# Mutating a nanobody against a Microviridae nonstructural protein

The target was a nonstructural protein from the Microviridae, a family of small DNA bacteriophages. The binding site was largely helical, with contributions from strands and loops.

Target sequence, possibly a single domain: MKLILFSVRDEKVEAFLPLIQARARGEATRMFVQACTTADHQFAKAAGDYTLYELGVFDDVSGQVVSNSEPLRIMNGFEALEASKA

Starting nanobody (VHH) sequence: QVQLVESGGGLVQAGGSLRLSCAVSGRGFSHYAMGWFRQAPGKEREFVAGISRSGGSTYVADSAKGRFTISRDNAKNSVYLQMDSLKPEDTALYYCAAAFVVGEMVPTEEDWYEYWGQGTQVTVSS

In silico complex, binder last:
Amino acid sequence: MKLILFSVRDEKVEAFLPLIQARARGEATRMFVQACTTADHQFAKAAGDYTLYELGVFDDVSGQVVSNSEPLRIMNGFEALEASKA
Amino acid sequence: QVQLVESGGGLVQAGGSLRLSCAVSGRGFSHYAMGWFRQAPGKEREFVAGISRSGGSTYVADSAKGRFTISRDNAKNSVYLQMDSLKPEDTALYYCAAAFVVGEMVPTEEDWYEYWGQGTQVTVSS
Repeated sequence: MKLILFSVRDEKVEAFLPLIQARARGEATRMFVQACTTADHQFAKAAGDYTLYELGVFDDVSGQVVSNSEPLRIMNGFEALEASKA
Repeated sequence: QVQLVESGGGLVQAGGSLRLSCAVSGRGFSHYAMGWFRQAPGKEREFVAGISRSGGSTYVADSAKGRFTISRDNAKNSVYLQMDSLKPEDTALYYCAAAFVVGEMVPTEEDWYEYWGQGTQVTVSS
């Protein structure tokens, strides 16, 4: 099965946090929005410092990893806060 | 967790019409864009039509443009696909799908869609 690989970048430190996998881009988006809107969550404390990126795909049958030529920006934490208000 | 159940498929003559329904259960239906996809035997699953969270924006694939109309009723947690002027090449298993989106986006790529129904068969005879 194809899994999509994501990571949240800490823009203040200029580094990517541990890898995340999901079956759908919408799933990763929902998880990121939840993290940005959950009280006491690291992301919620400084949402603008965090950006969700899509990095590539992983096939759990073949073991193949195919990375994007560059990380694909999905949304920043400020955009996540705006989405939760709608 | 969101669950999707399609209905309304069946056998119809070319030139006829069908209306597909998708019942959505679970919280947060208003946060999801909805899409219809179809898969004919031996082919890859393809996008047919999509509708934004509010229903204010729709997109219909070129193969169905002018013939198919997507709508949603957020009070009933339901999505519909009205299919008119059906052709034999519309024969396929039709899937309803849901994607969490920001704003009024209408995703056309399968990779956006987290939740999928089991599909309802549409068969168009000549």

All structures and outcomes here were computed, and none was measured. Residues are numbered sequentially along each chain, not by an antibody scheme.

The starting nanobody engaged the target through CDR3. Binder F100 lay against target T29, R30 and V33, and V102 against M75 and A83. Binder E109, D111 and E114 formed salt bridges with target R25, K2 and R30, respectively, while W112 covered R25 and G26. Each round mutated the best design so far, termed the baseline.

## Round 1: F100L and M105T

The F100L/M105T variant was predicted to perform far worse than the baseline and had no reliable bound pose. Leucine removed the aromatic ring resting on target T29, R30 and V33, whereas binder M105 had made no stable contact. Loss of the ring was therefore the likelier cause.

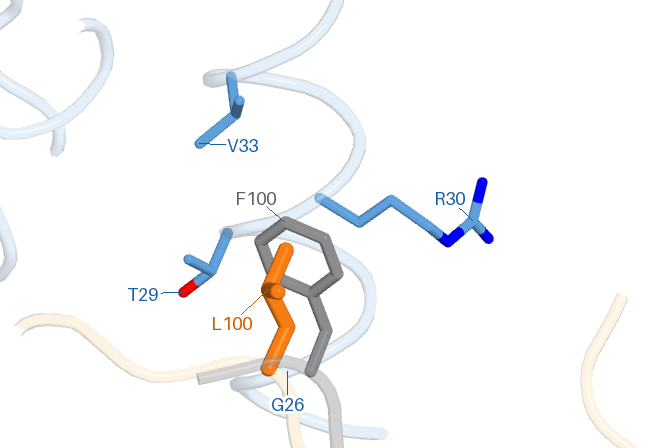
F100L beside target T29, R30 and V33, with the old side chain gray, the new one orange and target residues blue. Dashes in these pictures mark polar contacts in a single prediction; the text goes by what most predictions agree on, which may be fewer bonds.

## Round 2: R53K, W112Y and Y113S

Modelled binding of the R53K/W112Y/Y113S variant showed a large loss relative to the baseline, with no dependable pose. Binder W112 had covered target R25 and G26 and formed a backbone hydrogen bond with G26, an arrangement that the smaller tyrosine may have supported poorly. Binder R53 (CDR2) and Y113 had only grazed the target.

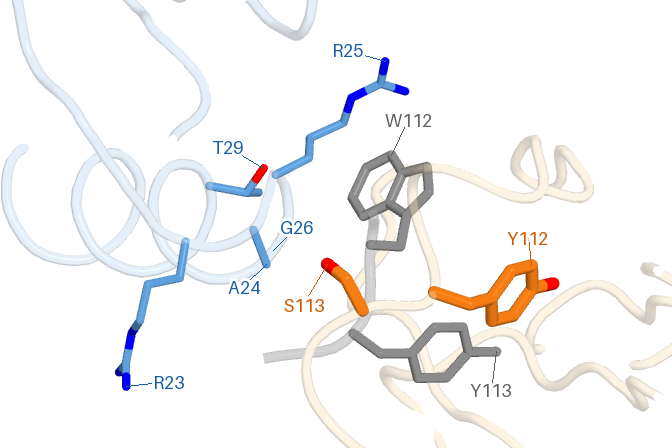
W112Y and Y113S near target A24, R25 and G26.

## Round 3: H31I, F100E and W112Q

For the binder carrying H31I, F100E and W112Q, predicted association was strongly disfavored relative to the baseline, and the pose was uncertain. Two aromatic CDR3 side chains became polar, probably weakening the packing along the target helix from R25 to V33. Binder H31, in CDR1, had held no stable contact.

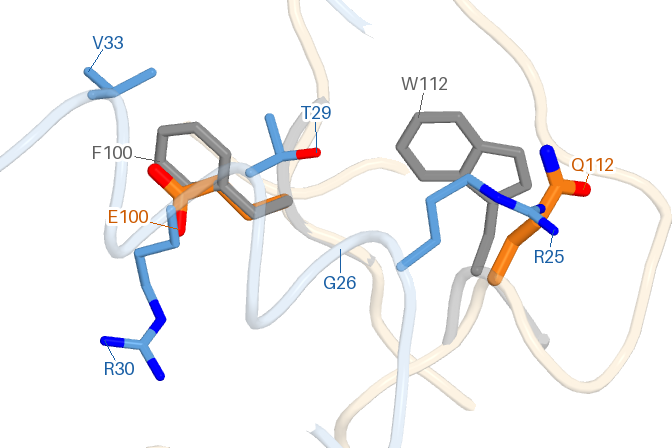
F100E and W112Q laid onto the earlier pose, with target R25, G26, T29, R30 and V33.

## Round 4: R53F and Y115N

Carrying R53F and Y115N, the binder was predicted to be severely impaired relative to the baseline and could not be placed reliably. Binder R53 had only brushed target A83 and A86, as Y115 had R30. These light contacts did not explain so large a loss.

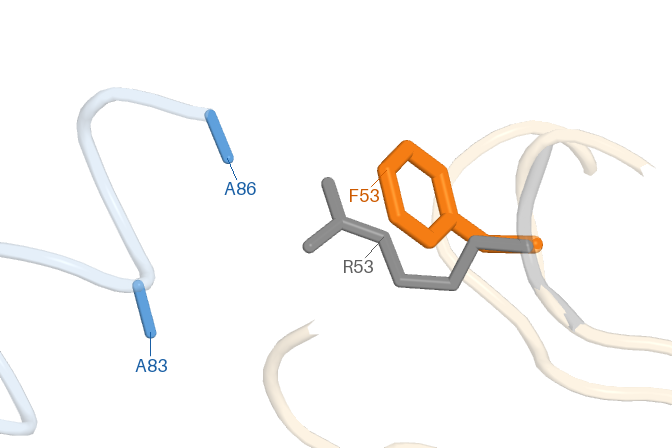
R53F laid onto the earlier pose, near target A83 and A86.

## Round 5: F100Y and M105R

For the F100Y/M105R variant, predicted affinity rose, and it became the baseline. Tyrosine kept a ring against target T29, R30 and V33 while adding a hydroxyl, and binder R105, like the methionine before it, made no stable contact. The unchanged contacts did not reveal which mutation helped.

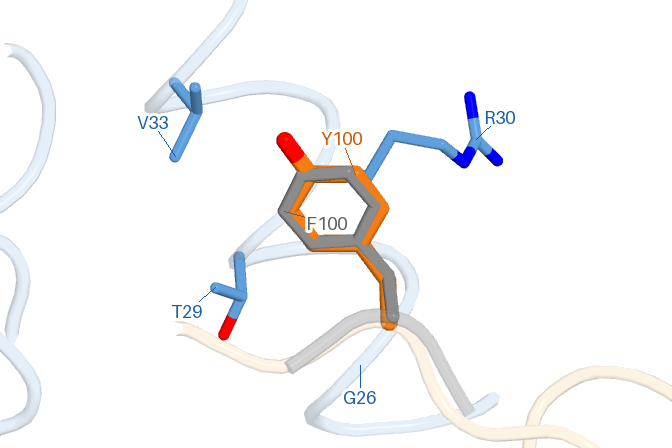
F100Y with target G26, T29, R30 and V33.

## Round 6: R53H, Y100L and D111Y

The R53H/Y100L/D111Y variant performed far worse than the baseline in prediction, giving no credible pose. Binder D111 had paired with target K2, leaned on I4 and made a backbone hydrogen bond with R25. Neutral tyrosine could not keep the salt bridge, although the missing ring at 100 or the peripheral R53H may also have contributed.

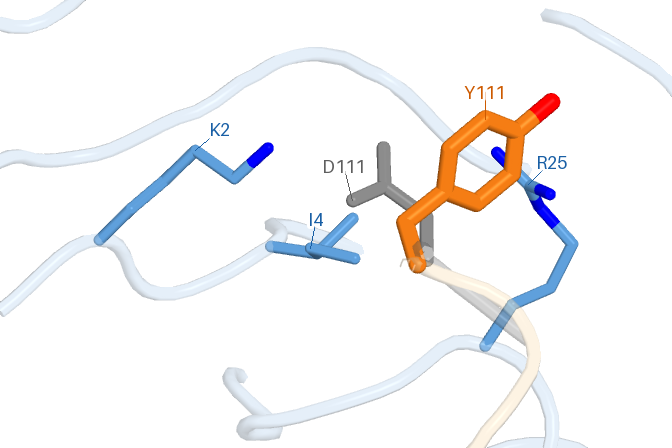
D111Y laid onto the earlier pose, with target K2, I4 and R25.

## Round 7: D111W, E114Y and Y115V

Computed binding of the D111W/E114Y/Y115V variant showed a steep loss against the baseline, and no pose was convincing. Bulky aromatics replaced the acids paired with target K2 and R30, while valine shortened a side chain that had skimmed R30. Losing the salt bridges plausibly outweighed any relief of repulsion between binder E114 and nearby target E27.

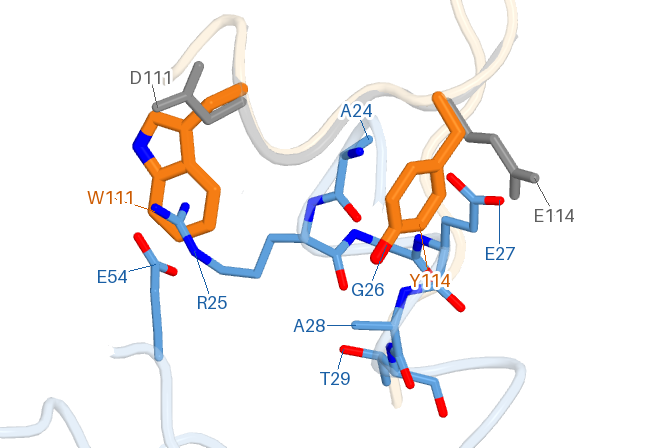
E114Y and D111W laid onto the earlier pose, near target R25, G26 and E27.

## Round 8: Y100L, V102R and Y113K

With Y100L, V102R and Y113K, modelled association was heavily disfavored relative to the baseline, leaving the pose unresolved. Besides removing the ring at 100, the mutations put a long, charged side chain where valine had met hydrophobic target M75 and A83, a probable mismatch. Binder Y113 had made only marginal contact with target A24.

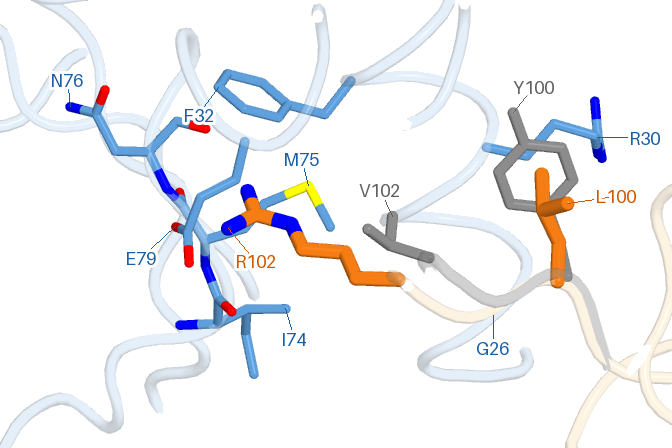
V102R and Y100L laid onto the earlier pose, near target R30, I74, M75 and E79.

## Round 9: Y100L, T108R and E114D

Carrying Y100L, T108R and E114D, the binder was greatly impaired in predicted binding compared with the baseline and lacked a reliable pose. Aspartate kept the charge at 114 but shortened its reach toward target R30, and binder T108 had had no consistent partner. The recurring Y100L prevented a separate judgment of either change.

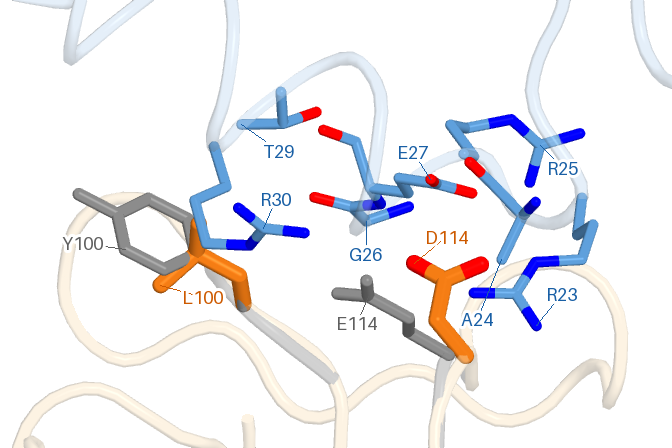
E114D and Y100L laid onto the earlier pose, near target E27, T29 and R30.

## Round 10: V102F, G103P and E109D

For the V102F/G103P/E109D variant, computed affinity rose above the baseline, and all three mutations were carried forward. The larger F102 retained target M75 and A83 and also reached E82, while binder R53 settled against target A86. Binder D109 preserved the salt bridge to target R25. The proline made no stable contact but may have stiffened CDR3. Broader packing was a plausible source of the gain, though no mutation was tested alone.

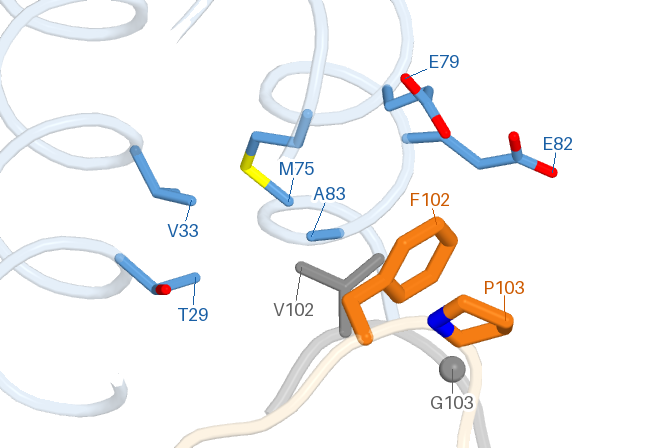
V102F and G103P with target M75, E79, E82 and A83.

## Round 11: Y100L, F102V and D109E

The Y100L/F102V/D109E variant was predicted to perform far worse than the new baseline, without a trustworthy pose. It reversed two recent mutations and left both 100 and 102 without rings, probably reducing coverage of the target surface around V33 and M75.

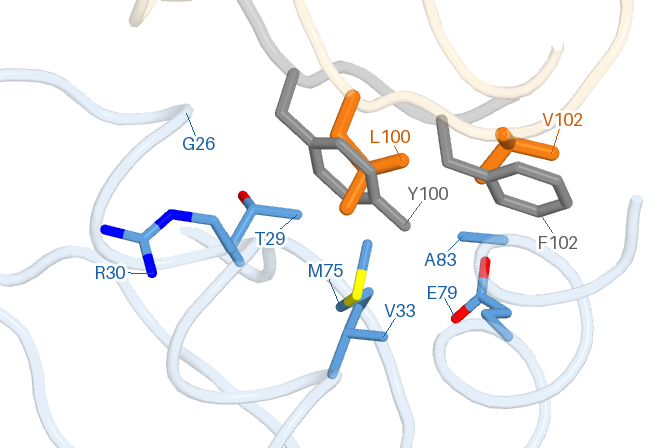
Y100L and F102V with target T29, R30, V33, M75 and A83.

## Round 12: Y32F and R53D

Modelled binding of the Y32F/R53D variant showed a large loss relative to the baseline. Binder position 32, in CDR1, lost its faint contact with target R30, and position 53 left A86. Binder P103 now met A86, but F102 no longer rested on E82. Reversing the charge at 53, near the target helix bearing acidic E79 and E82, may have been unfavorable, although the lost hydroxyl at 32 could also have mattered.

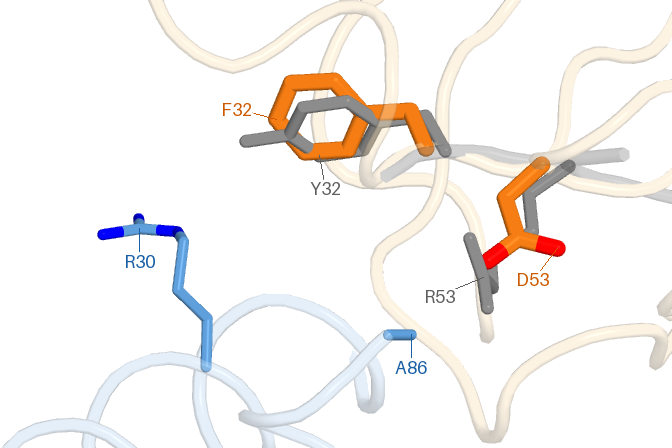
R53D and Y32F with target R30 and A86.

## Round 13: D111K, Y113E and Y115S

For the binder carrying D111K, Y113E and Y115S, computed association was strongly disfavored relative to the baseline, and no clear pose emerged. Lysine at 111 would be expected to repel target K2, which the aspartate had attracted. Two lightly contacting tyrosines were lost as well, so the cause was not isolated.

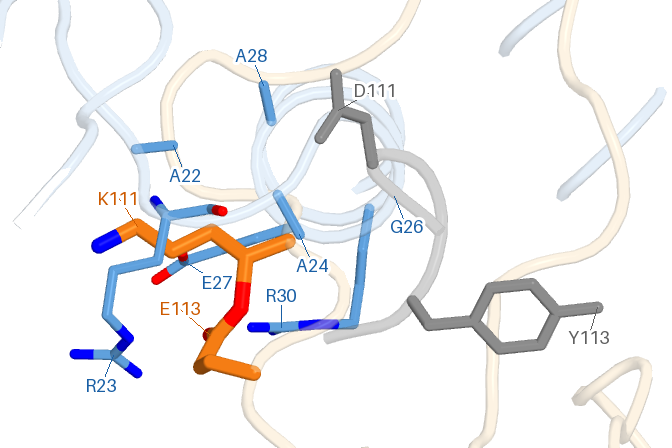
D111K and Y113E laid onto the earlier pose, near target R23, A24 and E27.

## Round 14: G28T and Y115W

Carrying G28T and Y115W, the binder was essentially unchanged in predicted binding, and the baseline was retained. Binder position 28, in CDR1, still had no stable contact. Tryptophan at 115 grazed target R30 as tyrosine had, so the larger ring appeared to add little.

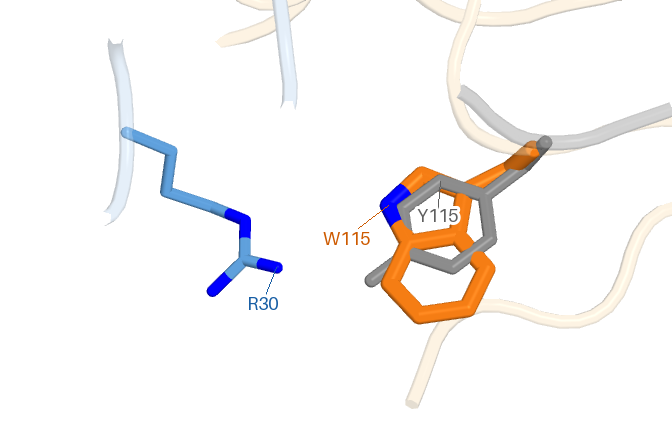
Y115W beside target R30.

## Round 15: F102V, R105M and D109E

For the F102V/R105M/D109E variant, predicted affinity fell below the baseline. Valine only brushed target M75, and binder Y100 lost its contact with T29. Binder R53 exchanged packing on target A86 for hydrogen bonds to the backbones of A83 and K85. Because E109 kept its salt bridge and M105 remained without a partner, reduced packing at 102 was the likeliest cause. Round 11 had shared two of these reversions but fared worse, further implicating Y100L.

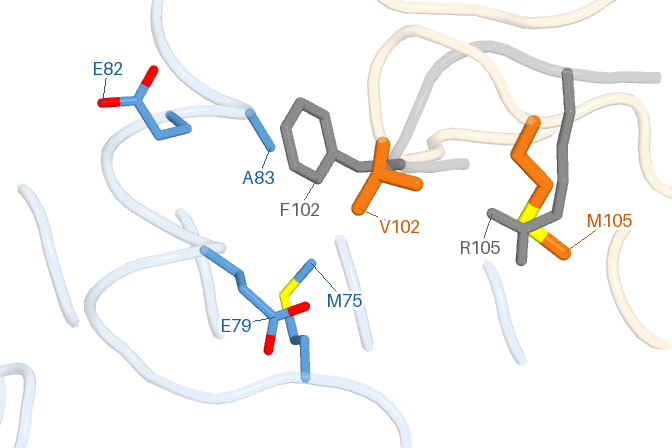
F102V and R105M with target M75, E79, E82 and A83.

## Round 16: H31S and Y115W

Computed binding of the H31S/Y115W variant showed approximate parity with the baseline, and neither mutation was kept. Serine gave up a slight contact with target A86 at little apparent cost, and binder W115 again only skimmed target R30.

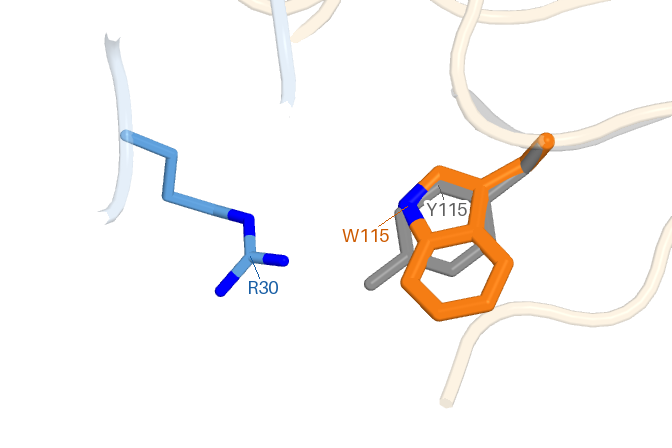
Y115W next to target R30.

## Round 17: G28T and R53K

For the binder carrying G28T and R53K, predicted association was about on par with the baseline, which stayed in place. Binder T28 found no stable partner, and K53 kept the positive charge while touching target A86 more lightly. This tolerance, although in a later design, suggested that W112Y or Y113S had driven the loss in round 2.

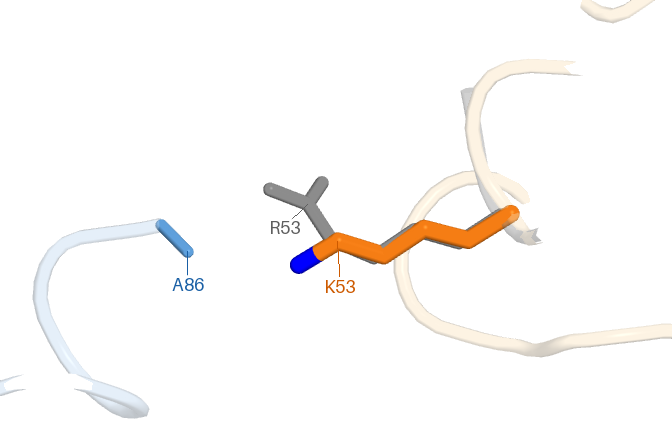
R53K beside target A86.

## Final design: F100Y, V102F, G103P, M105R and E109D

The best design combined the mutations of rounds 5 and 10. It was predicted to bind far better than the starting nanobody, with a confidently modelled interface.

Final sequence: QVQLVESGGGLVQAGGSLRLSCAVSGRGFSHYAMGWFRQAPGKEREFVAGISRSGGSTYVADSAKGRFTISRDNAKNSVYLQMDSLKPEDTALYYCAAAYVFPERVPTDEDWYEYWGQGTQVTVSS

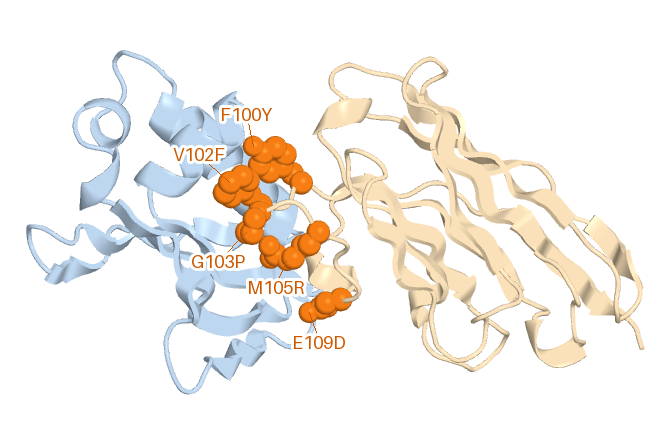
The final complex, with the target pale blue, the binder pale orange and side chains that differ from the start as orange spheres.

The predictions favored a CDR3 that combined aromatic packing with acidic side chains, although every mutation was tested alongside others. The preferred rings were tyrosine at 100 against target T29, R30 and V33, phenylalanine at 102 against M75, E82 and A83, and tryptophan at 112 over R25 and G26. Binder D109, D111 and E114 complemented target R25, K2 and R30, and positions 111 and 112 added backbone hydrogen bonds. At the binder's periphery, arginine or lysine suited 53, tyrosine or tryptophan suited 115, and small polar residues were tolerated at 28 and 31.

The predictions argued most consistently against leucine at 100, since every variant carrying it fared far worse. They also disfavored variants that replaced W112, removed the acid at 111, put arginine or valine in place of the preferred ring at 102, or gave up the positive charge at 53.